# Substitutions in an antibody Fv against a DUF1330 domain-containing protein

Target, a DUF1330 domain-containing protein: MHAHAKVGLGMLVSFGLGAMAAQGLYAQPKPVAYVISEIEVTNADAYAKEYVPLANKALADSGQKRLASGGKTVALAGAPPASRIVVSAFESLERAQAAYSSPAYLEARKIGDQYGKLRIFAVEGISQ

Starting Fv: VH: QVQLVQSGAEVKKPGSSVKVSCKASGYTFTNYPLHWVRQAPGQGLEWMGEINLKKGTTDYNQRFKGRVTITADESTSTAYMELSSLRSEDTAVYYCARPYSTPDDNREIWGQGTLVTVSS VL: DIVMTQTPLSLSVTPGQPASISCRSSQSLVAEDNFIFLHWYLQKPGQSPQLLIYEGSNRASGVPDRFSGSGSGTDFTLKISRVEAEDVGVYYCMQSREPPYTFGQGTKLEIK

Backbone model:
């Protein structure tokens, strides 16, 4: 081994080969992904009655696990959060992206966008 | 200055109809629904129905089924509530109301009320 | 129809003292995602109703912070930490969970 075998590469390769072999036998699952929705609801009644049930069904059908939705918020530093925060988890970033581009969800968003301003993004979690 | 200004008091005979107007100003009329609520003398509040101006739909309290009609004229920013087949029990103050909207305006706006008296 | 029951129906309070009004609904007013369809109104003598608290606990614009709302499910409370003379009137809870929207019977607040 040339560049890294010069000093510690042999030992790193040895640990790496052992670790890679063990990981090859027990394939690592993809990290979960978290989706954070920051929502300023402009018509709470219509948003809750017309949009939320449709959106929640579409996302649940796509593998969403909701962790927080519309709970009390406390600003700890910086600008305060949007008045309504939703946090959810998906099996992977790819699953989260697919969920939020699904036909059922996009149809629900046509309704939701009339009654709220939504900023939604996903972040990959750390490996467990 | 957002306000709802209603038409004046009316005295009606049983069996007739009344049409109360509610003129909106100071906001985009079609962005909000309008509700109608009445209050009989010495009594509580009773929701009569609403008009959703964005969807062009109405929803009525079934207690008034067939007797209440809510309409609007966008060109004049005016909503109307018509109550037919009046009875003495319909004597009340009739209010129109625009709901609050967060985060823009956390106030709900009510008209001044219109007294309708139904007497023989 | 969702029945709204207020207690007490009448309340006489010494200025500066707290007041508490209870509202119970015949069905839950909390929907999925923590949406709360319970609101509180004050109707001062000779005036139209005014919104005090929306969605269980949020103060409407211009409402003093001595007013607070709490509760969940079917049981809700409006509190006034220190009653002032301008707080006289009739307090109503109202549900917007499902039509027909309904009000409680009202609680008349008076100053001793």
């Amino acid at each position: 081994m040339h560049a890294h075998a010069k000093v510690g590469l042999g030992m790193l390769v040895s640990f790496g080969l052992g670790a890679m072999a063990a990981q090859g036998l027990y394939a690592q699952p993809k990290p979960v992904a978290y989706v954070i929705s920051e929502i300023e609801v402009t018509n709470a009644d219509a948003y809750a009655k017309e949009y939320v049930p449709l959106a929640n069904k579409a996302l649940a059908d796509s593998g969403q696990k909701r962790l927080a939705s519309g709970g009390k918020t406390v600003a700890l530093a910086g600008a305060p959060p949007a008045s309504r925060i939703v946090v959810s988890a998906f099996e992977s970033l790819e699953r989260a992206q697919a969920a939020y581009s699904s036909p059922a969800y996009l149809e629900a968003r046509k309704i939701g966008d009339q009654y709220g301003k939504l900023r939604i993004f996903a972040v990959e979690g750390i490996s467990q | 200055q957002v306000q709802l200004v209603q038409s004046g008091a009316e005295v009606k005979k049983p069996g007739s109809s009344v049409k109360v107007s509610c003129k909106a100003s100071g906001y985009t009329f079609t962005n909000y629904p309008l509700h109608w609520v009445r209050q009989a003398p010495g009594q509580g509040l009773e929701w009569m129905g609403e008009i959703n101006l964005k969807k062009g739909t109405t929803d009525y309290n079934q207690r008034f089924k067939g007797r209440v009609t809510i309409t609007a004229d966008e060109s004049t920013s005016t909503a109307y509530m018509e109550l037919s087949s009046l009875r003495s029990e319909d004597t009340a103050v009739y209010y129109c109301a625009r709901p609050y909207s967060t985060p823009d305006d956390n106030r709900e706006i009510w008209g001044q009320g219109t007294l309708v008296t139904v007497s023989s | 129809d969702i029945v709204m029951t207020q207690t007490p129906l009448s309340l006489s309070v010494t200025p500066g003292q707290p007041a508490s009004i209870s509202c119970r609904s015949s069905q839950s007013l909390v929907a999925e995602d923590n949406f709360i369809f319970l609101h509180w109104y004050l109707q001062k003598p000779g005036q139209s109703p005014q919104l005090l608290i929306y969605e269980g606990s949020n103060r409407a614009s211009g409402v003093p912070d001595r007013f607070s709302g709490s509760g969940s499910g079917t049981d809700f409370t409006l509190k006034i930490s220190r009653v002032e003379a301008e707080d006289v009137g009739v307090y109503y809870c109202m549900q917007s969970r499902e039509p027909p929207y309904t009000f409680g019977q009202g609680t008349k607040l008076e100053i001793k």

The site includes helical target residues A44, D45, Y47–E50, V52, N56, Q114 and Y115, strand residues E40, V41, R66, S69 and R84, and nearby loops. Numbering is sequential along each chain. All structures and binding outcomes here are computed predictions, not measurements. Each mutant is built from the running best and compared with it.

## Light-chain E32I/D33E/F35Y

Problem: Would E32I/D33E/F35Y loosen the antibody's grip?

Solution: Yes, its predicted grip loosens. Originally, light-chain E32 and D33 hydrogen-bond to target N56, D33 pairs with target R66, and F35 lies against target Y47. Isoleucine cannot make that hydrogen bond, and glutamate may overreach, but the mutant has no reliable placement to confirm either explanation.

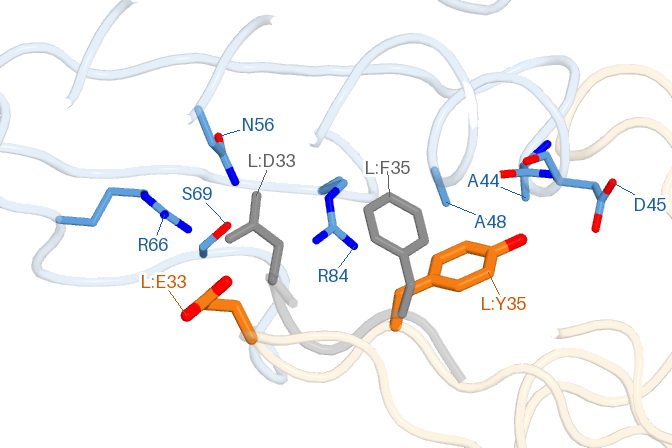
Light-chain D33E/F35Y overlaid on the earlier pose near target N56, R66 and R84, with old side chains gray, new ones orange and target residues blue. The close-ups each come from a single predicted structure, whose polar contacts are dashed; the text follows the consensus of the predictions, so the two can differ.

## Heavy-chain K55R

Problem: Is K55R neutral for binding?

Solution: No, it is predicted to be detrimental. The lysine forms a salt bridge with target E50. Arginine keeps the charge, so its broader tip may fit poorly, though the mutant's pose is uncertain.

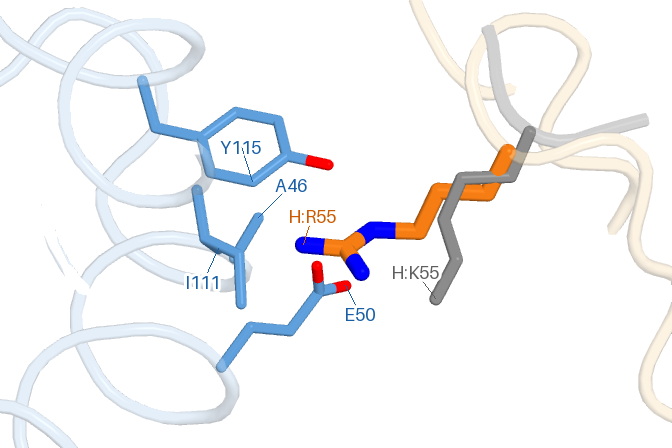
Heavy-chain K55R overlaid on the earlier pose near target E50 and Y115.

## Light-chain F35Y/F37L

Problem: Is F35Y/F37L likely to gain or lose affinity?

Solution: It is predicted to gain, and becomes the running best. The tyrosine keeps target Y47, A48 and R84, trading V52 for a hydrogen bond to S69. The smaller leucine retains target K49 but releases A48. Heavy-chain Y32 and P33 also settle against target T42 and N43. Neither substitution can be credited alone.

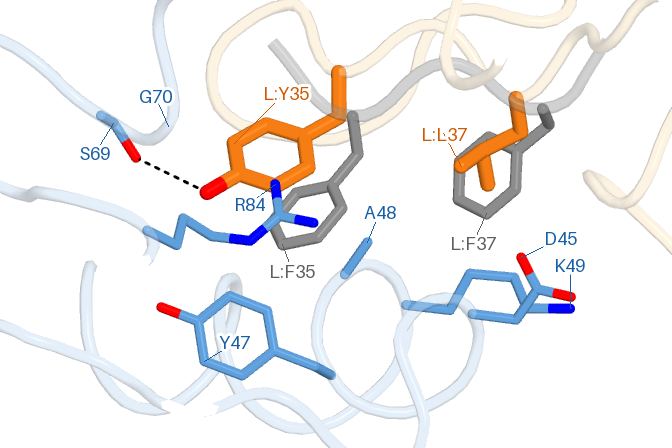
Light-chain F35Y/F37L near target Y47, A48, K49 and S69.

## Heavy-chain P103G, light-chain Y35F

Problem: Is P103G/Y35F worth pursuing?

Solution: Yes, it is modelled to bind better, and both substitutions carry forward. Glycine replaces proline's packing against target E40, A82 and S83 with a backbone hydrogen bond to E40, plausibly through the amide hydrogen that proline lacks. Heavy-chain T102 also bonds to that glutamate. The restored phenylalanine drops the bond to target S69, suggesting that the hydroxyl is dispensable.

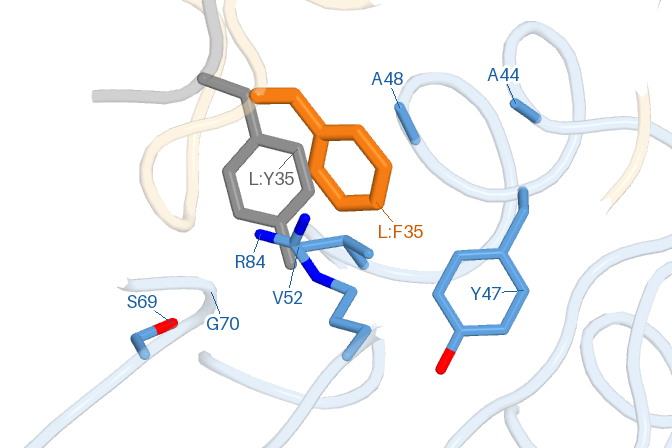
Light-chain Y35F near target Y47, A48, S69 and R84.

## Heavy-chain N52F, light-chain L37D

Problem: Suppose N52F/L37D were present. Would the antibody bind more poorly?

Solution: Yes, far more poorly in prediction, with no dependable pose. Phenylalanine cannot reproduce asparagine's hydrogen bond to target Y115. Aspartate replaces a leucine that grazes target D45 and K49, and may be repelled by D45.

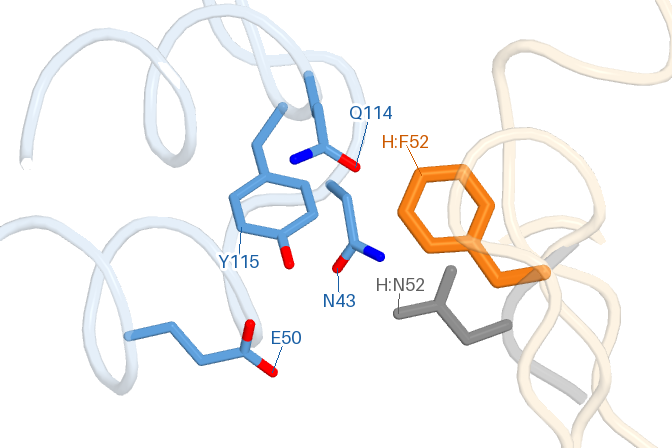
Heavy-chain N52F near target N43, E50 and Y115.

## Light-chain Y101H

Problem: Is binding gained or reduced with Y101H?

Solution: Predicted binding is gained, and the histidine is kept. Tyrosine hydrogen-bonds to target K49, whereas histidine only brushes target D45. These contacts do not explain the gain.

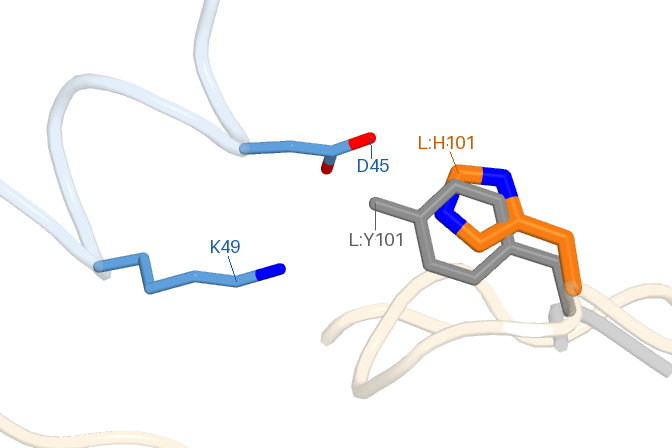
Light-chain Y101H near target D45 and K49.

## Heavy-chain Y100W/T102L

Problem: If Y100W/T102L were made, would it lose grip?

Solution: Yes, its computed grip loosens greatly. The tyrosine rests on target A44, while the threonine hydrogen-bonds to target E40 and the V41 backbone. Losing threonine's hydroxyl or adding bulk could disrupt this close fit; the mutant cannot be placed reliably.

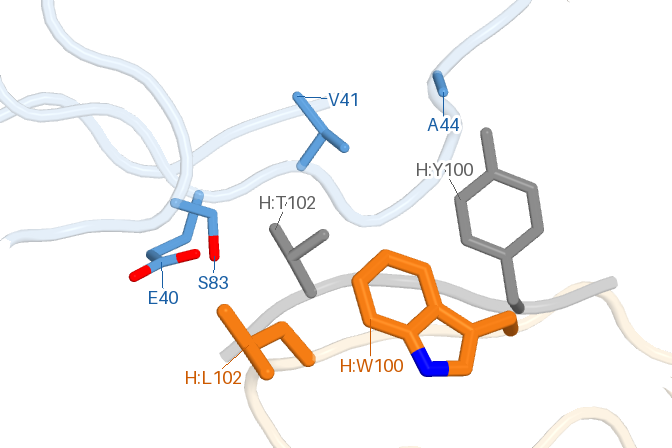
Heavy-chain Y100W/T102L overlaid on the earlier pose near target E40, V41 and A44.

## Light-chain E32D/P99N

Problem: Is E32D/P99N a neutral change?

Solution: Yes, predicted binding is about the same, and the running best stays. The shorter aspartate loses glutamate's hydrogen bond to target N56, while position 99 still only skims target K49. A new bond from light-chain H101 to target D45 may compensate.

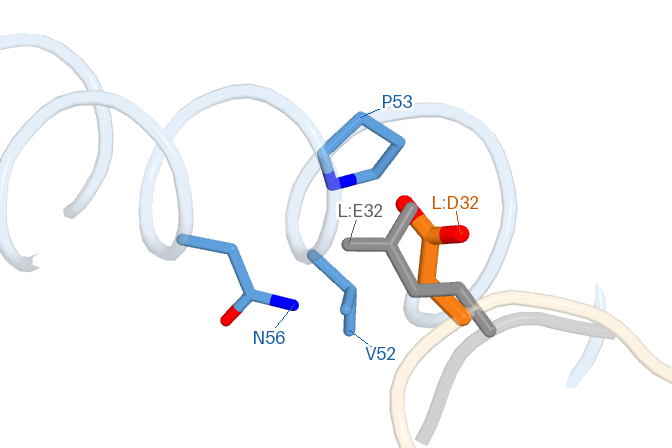
Light-chain E32D near target V52, P53 and N56.

## Heavy-chain P33Y, light-chain L37R

Problem: Should affinity rise or fall with P33Y/L37R?

Solution: It is predicted to fall sharply. Tyrosine keeps proline's contact with target N43 and bonds to target E50; arginine, like leucine, makes little contact. However, heavy-chain T102 and G103 lose their bonds to target E40, and heavy-chain E50 nears the like-charged target D45. The larger side chains may shift the whole interface.

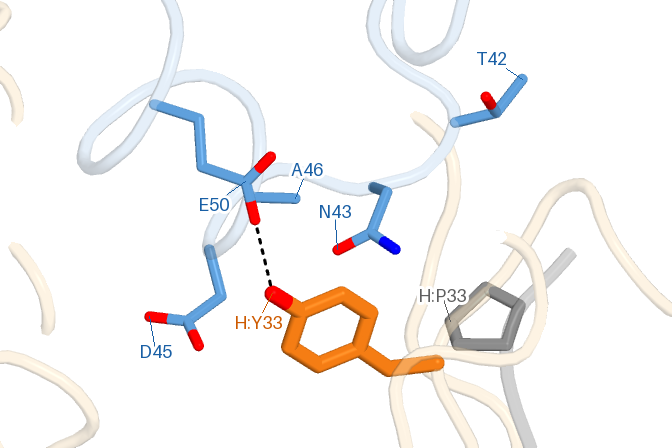
Heavy-chain P33Y near target N43, A46 and E50.

## Heavy-chain P33H, light-chain N34Q

Problem: Does P33H/N34Q merit pursuing?

Solution: No, it is expected to bind worse. Histidine adds a backbone bond to target N43 and contact with Y115. Glutamine moves asparagine's hydrogen bond from the target backbone at G70 to S69. Light-chain E55 loses its salt bridge with target R84, which may outweigh the additions.

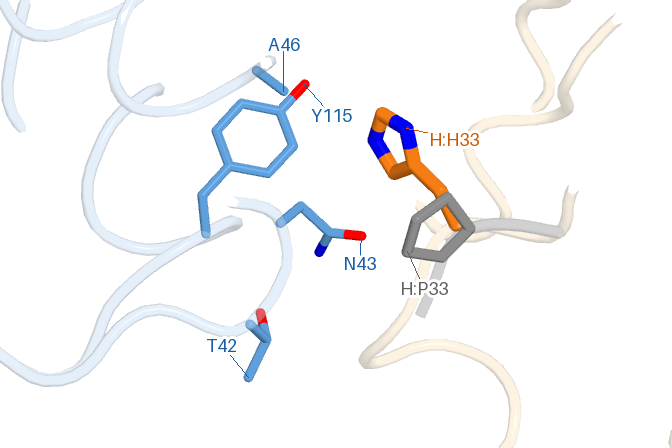
Heavy-chain P33H near target N43 and Y115.

## Heavy-chain N52E

Problem: Suppose N52E were present. Would this be a poorer binder?

Solution: Yes, a poorer one as modelled. Glutamate touches target Y115 but loses asparagine's hydrogen bond to it. With acidic target E50 nearby, a neutral amide probably suits this spot better.

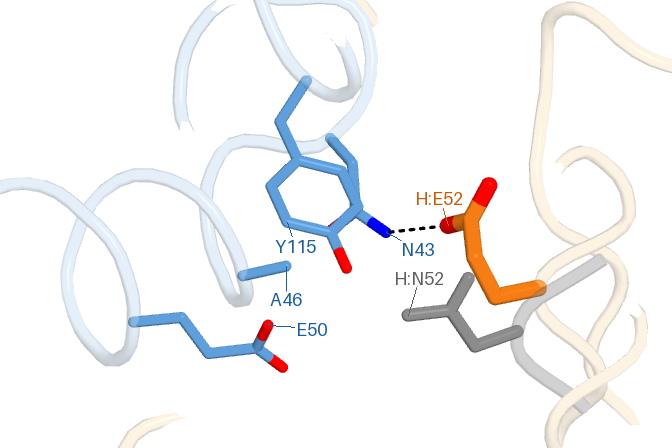
Heavy-chain N52E near target E50 and Y115.

## Heavy-chain K54I/T58A, light-chain P99S

Problem: Does K54I/T58A/P99S increase or reduce binding?

Solution: Neither; predicted binding is essentially unchanged, and the running best stays. Isoleucine extends lysine's packing from target Q114 to Y115. Position 58 has no lasting contact either way, and serine loses only proline's faint touch on target K49.

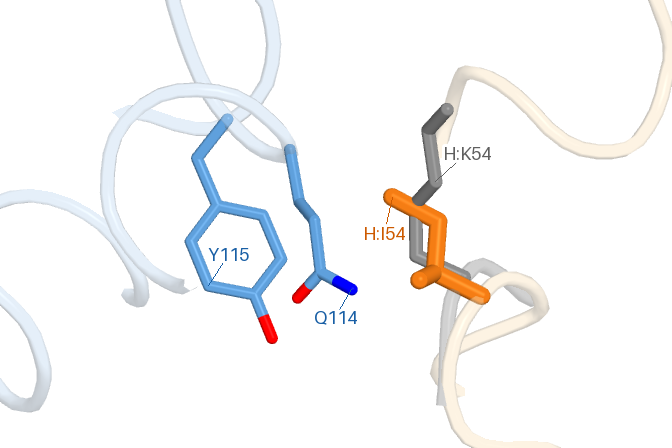
Heavy-chain K54I near target Q114 and Y115.

## Heavy-chain N31K/K54I, light-chain R97M

Problem: Would N31K/K54I/R97M loosen the grip?

Solution: No, the predicted grip tightens, and all three carry forward. Isoleucine again adds target Y115, and position 31 still just grazes target T42. Methionine's backbone bonds to target K49, which arginine hardly reaches. Removing a positive charge beside that lysine may help, although no mutant isolates this.

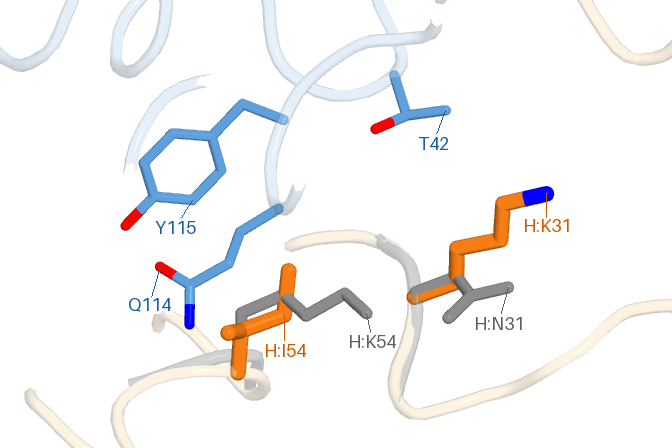
Heavy-chain N31K/K54I near target T42, Q114 and Y115.

## Light-chain D33R/L37I/E98N

Problem: Is D33R/L37I/E98N neutral for binding?

Solution: No, it is predicted to be highly detrimental. Arginine forfeits aspartate's salt bridge to target R66 and hydrogen bonds to N56 and S69, keeping only a backbone bond to R84. The other two positions make marginal contact at most, so charge reversal beside two target arginines is the likeliest cause.

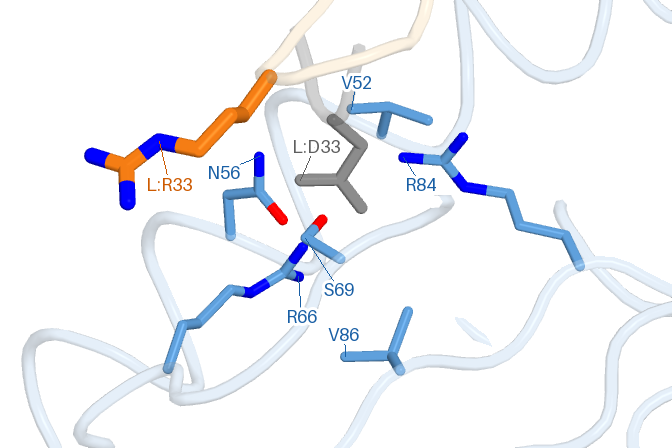
Light-chain D33R near target N56, R66, S69 and R84.

## Light-chain F35V

Problem: Is F35V likely to gain or lose affinity?

Solution: It is expected to lose affinity. Phenylalanine spans target Y47, A48 and R84, while valine reaches only R84. Heavy-chain Y100 and T102 also lose contacts, suggesting that the ring helps seat both chains.

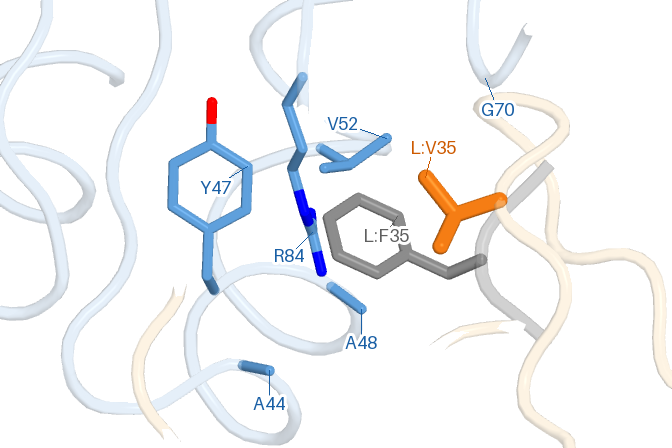
Light-chain F35V near target Y47, A48 and R84.

## Heavy-chain D104E, light-chain D33F

Problem: Is D104E/D33F worth pursuing?

Solution: No, its computed binding is worse. Neither acid at position 104 engages the target steadily. Phenylalanine lies against target V52, N56, R66 and V86, but that packing apparently cannot replace aspartate's salt bridge and side-chain hydrogen bonds.

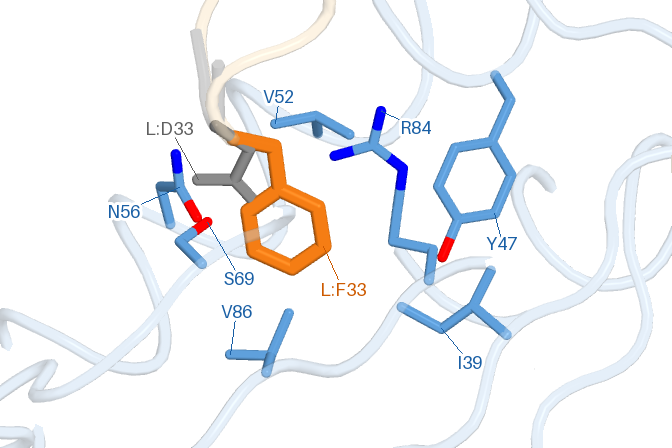
Light-chain D33F near target V52, N56 and V86.

## Heavy-chain N31K/K54I/P103G, light-chain F37L/R97M/Y101H

The overall best design carries these six substitutions. It is predicted to bind far better than the start, with a confidently modelled interface.

Final Fv: VH: QVQLVQSGAEVKKPGSSVKVSCKASGYTFTKYPLHWVRQAPGQGLEWMGEINLIKGTTDYNQRFKGRVTITADESTSTAYMELSSLRSEDTAVYYCARPYSTGDDNREIWGQGTLVTVSS VL: DIVMTQTPLSLSVTPGQPASISCRSSQSLVAEDNFILLHWYLQKPGQSPQLLIYEGSNRASGVPDRFSGSGSGTDFTLKISRVEAEDVGVYYCMQSMEPPHTFGQGTKLEIK

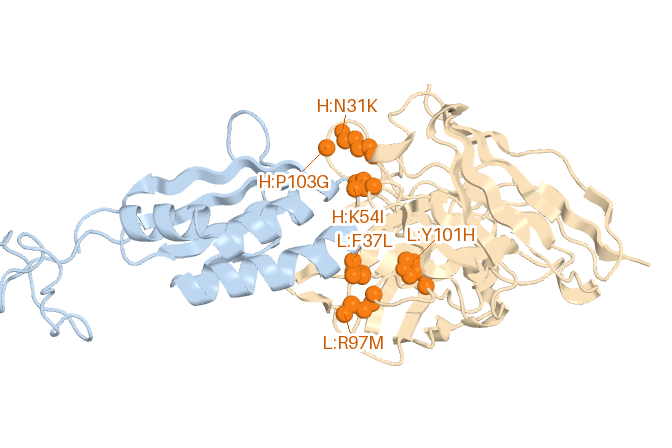
The final complex, with the target pale blue, the binder pale orange and side chains that differ from the start as orange spheres.

## What this target wants

On the light chain, the predictions favor aspartate at 33, facing target R66, N56 and S69, and an aromatic ring at 35, covering target Y47, A48 and R84. Near target D45 and K49 they favor histidine at 101 and, less certainly, uncharged residues at 37 and 97.

On the heavy chain, they favor asparagine at 52 for target Y115 and lysine at 55 for target E50. Threonine at 102 and glycine at 103 appear to suit hydrogen bonding along target E40 and V41, while isoleucine at 54 fits against target Q114 and Y115 without a demonstrated benefit of its own.

The predictions argue against shrinking light-chain F35 to valine, making heavy-chain N52 acidic or swapping heavy-chain K55 for arginine. Combined mutants also caution against replacing light-chain D33, charging light-chain L37 or enlarging heavy-chain P33, Y100 and T102. New contacts seem a poor bargain when they cost the polar bonds to target E40 or R66.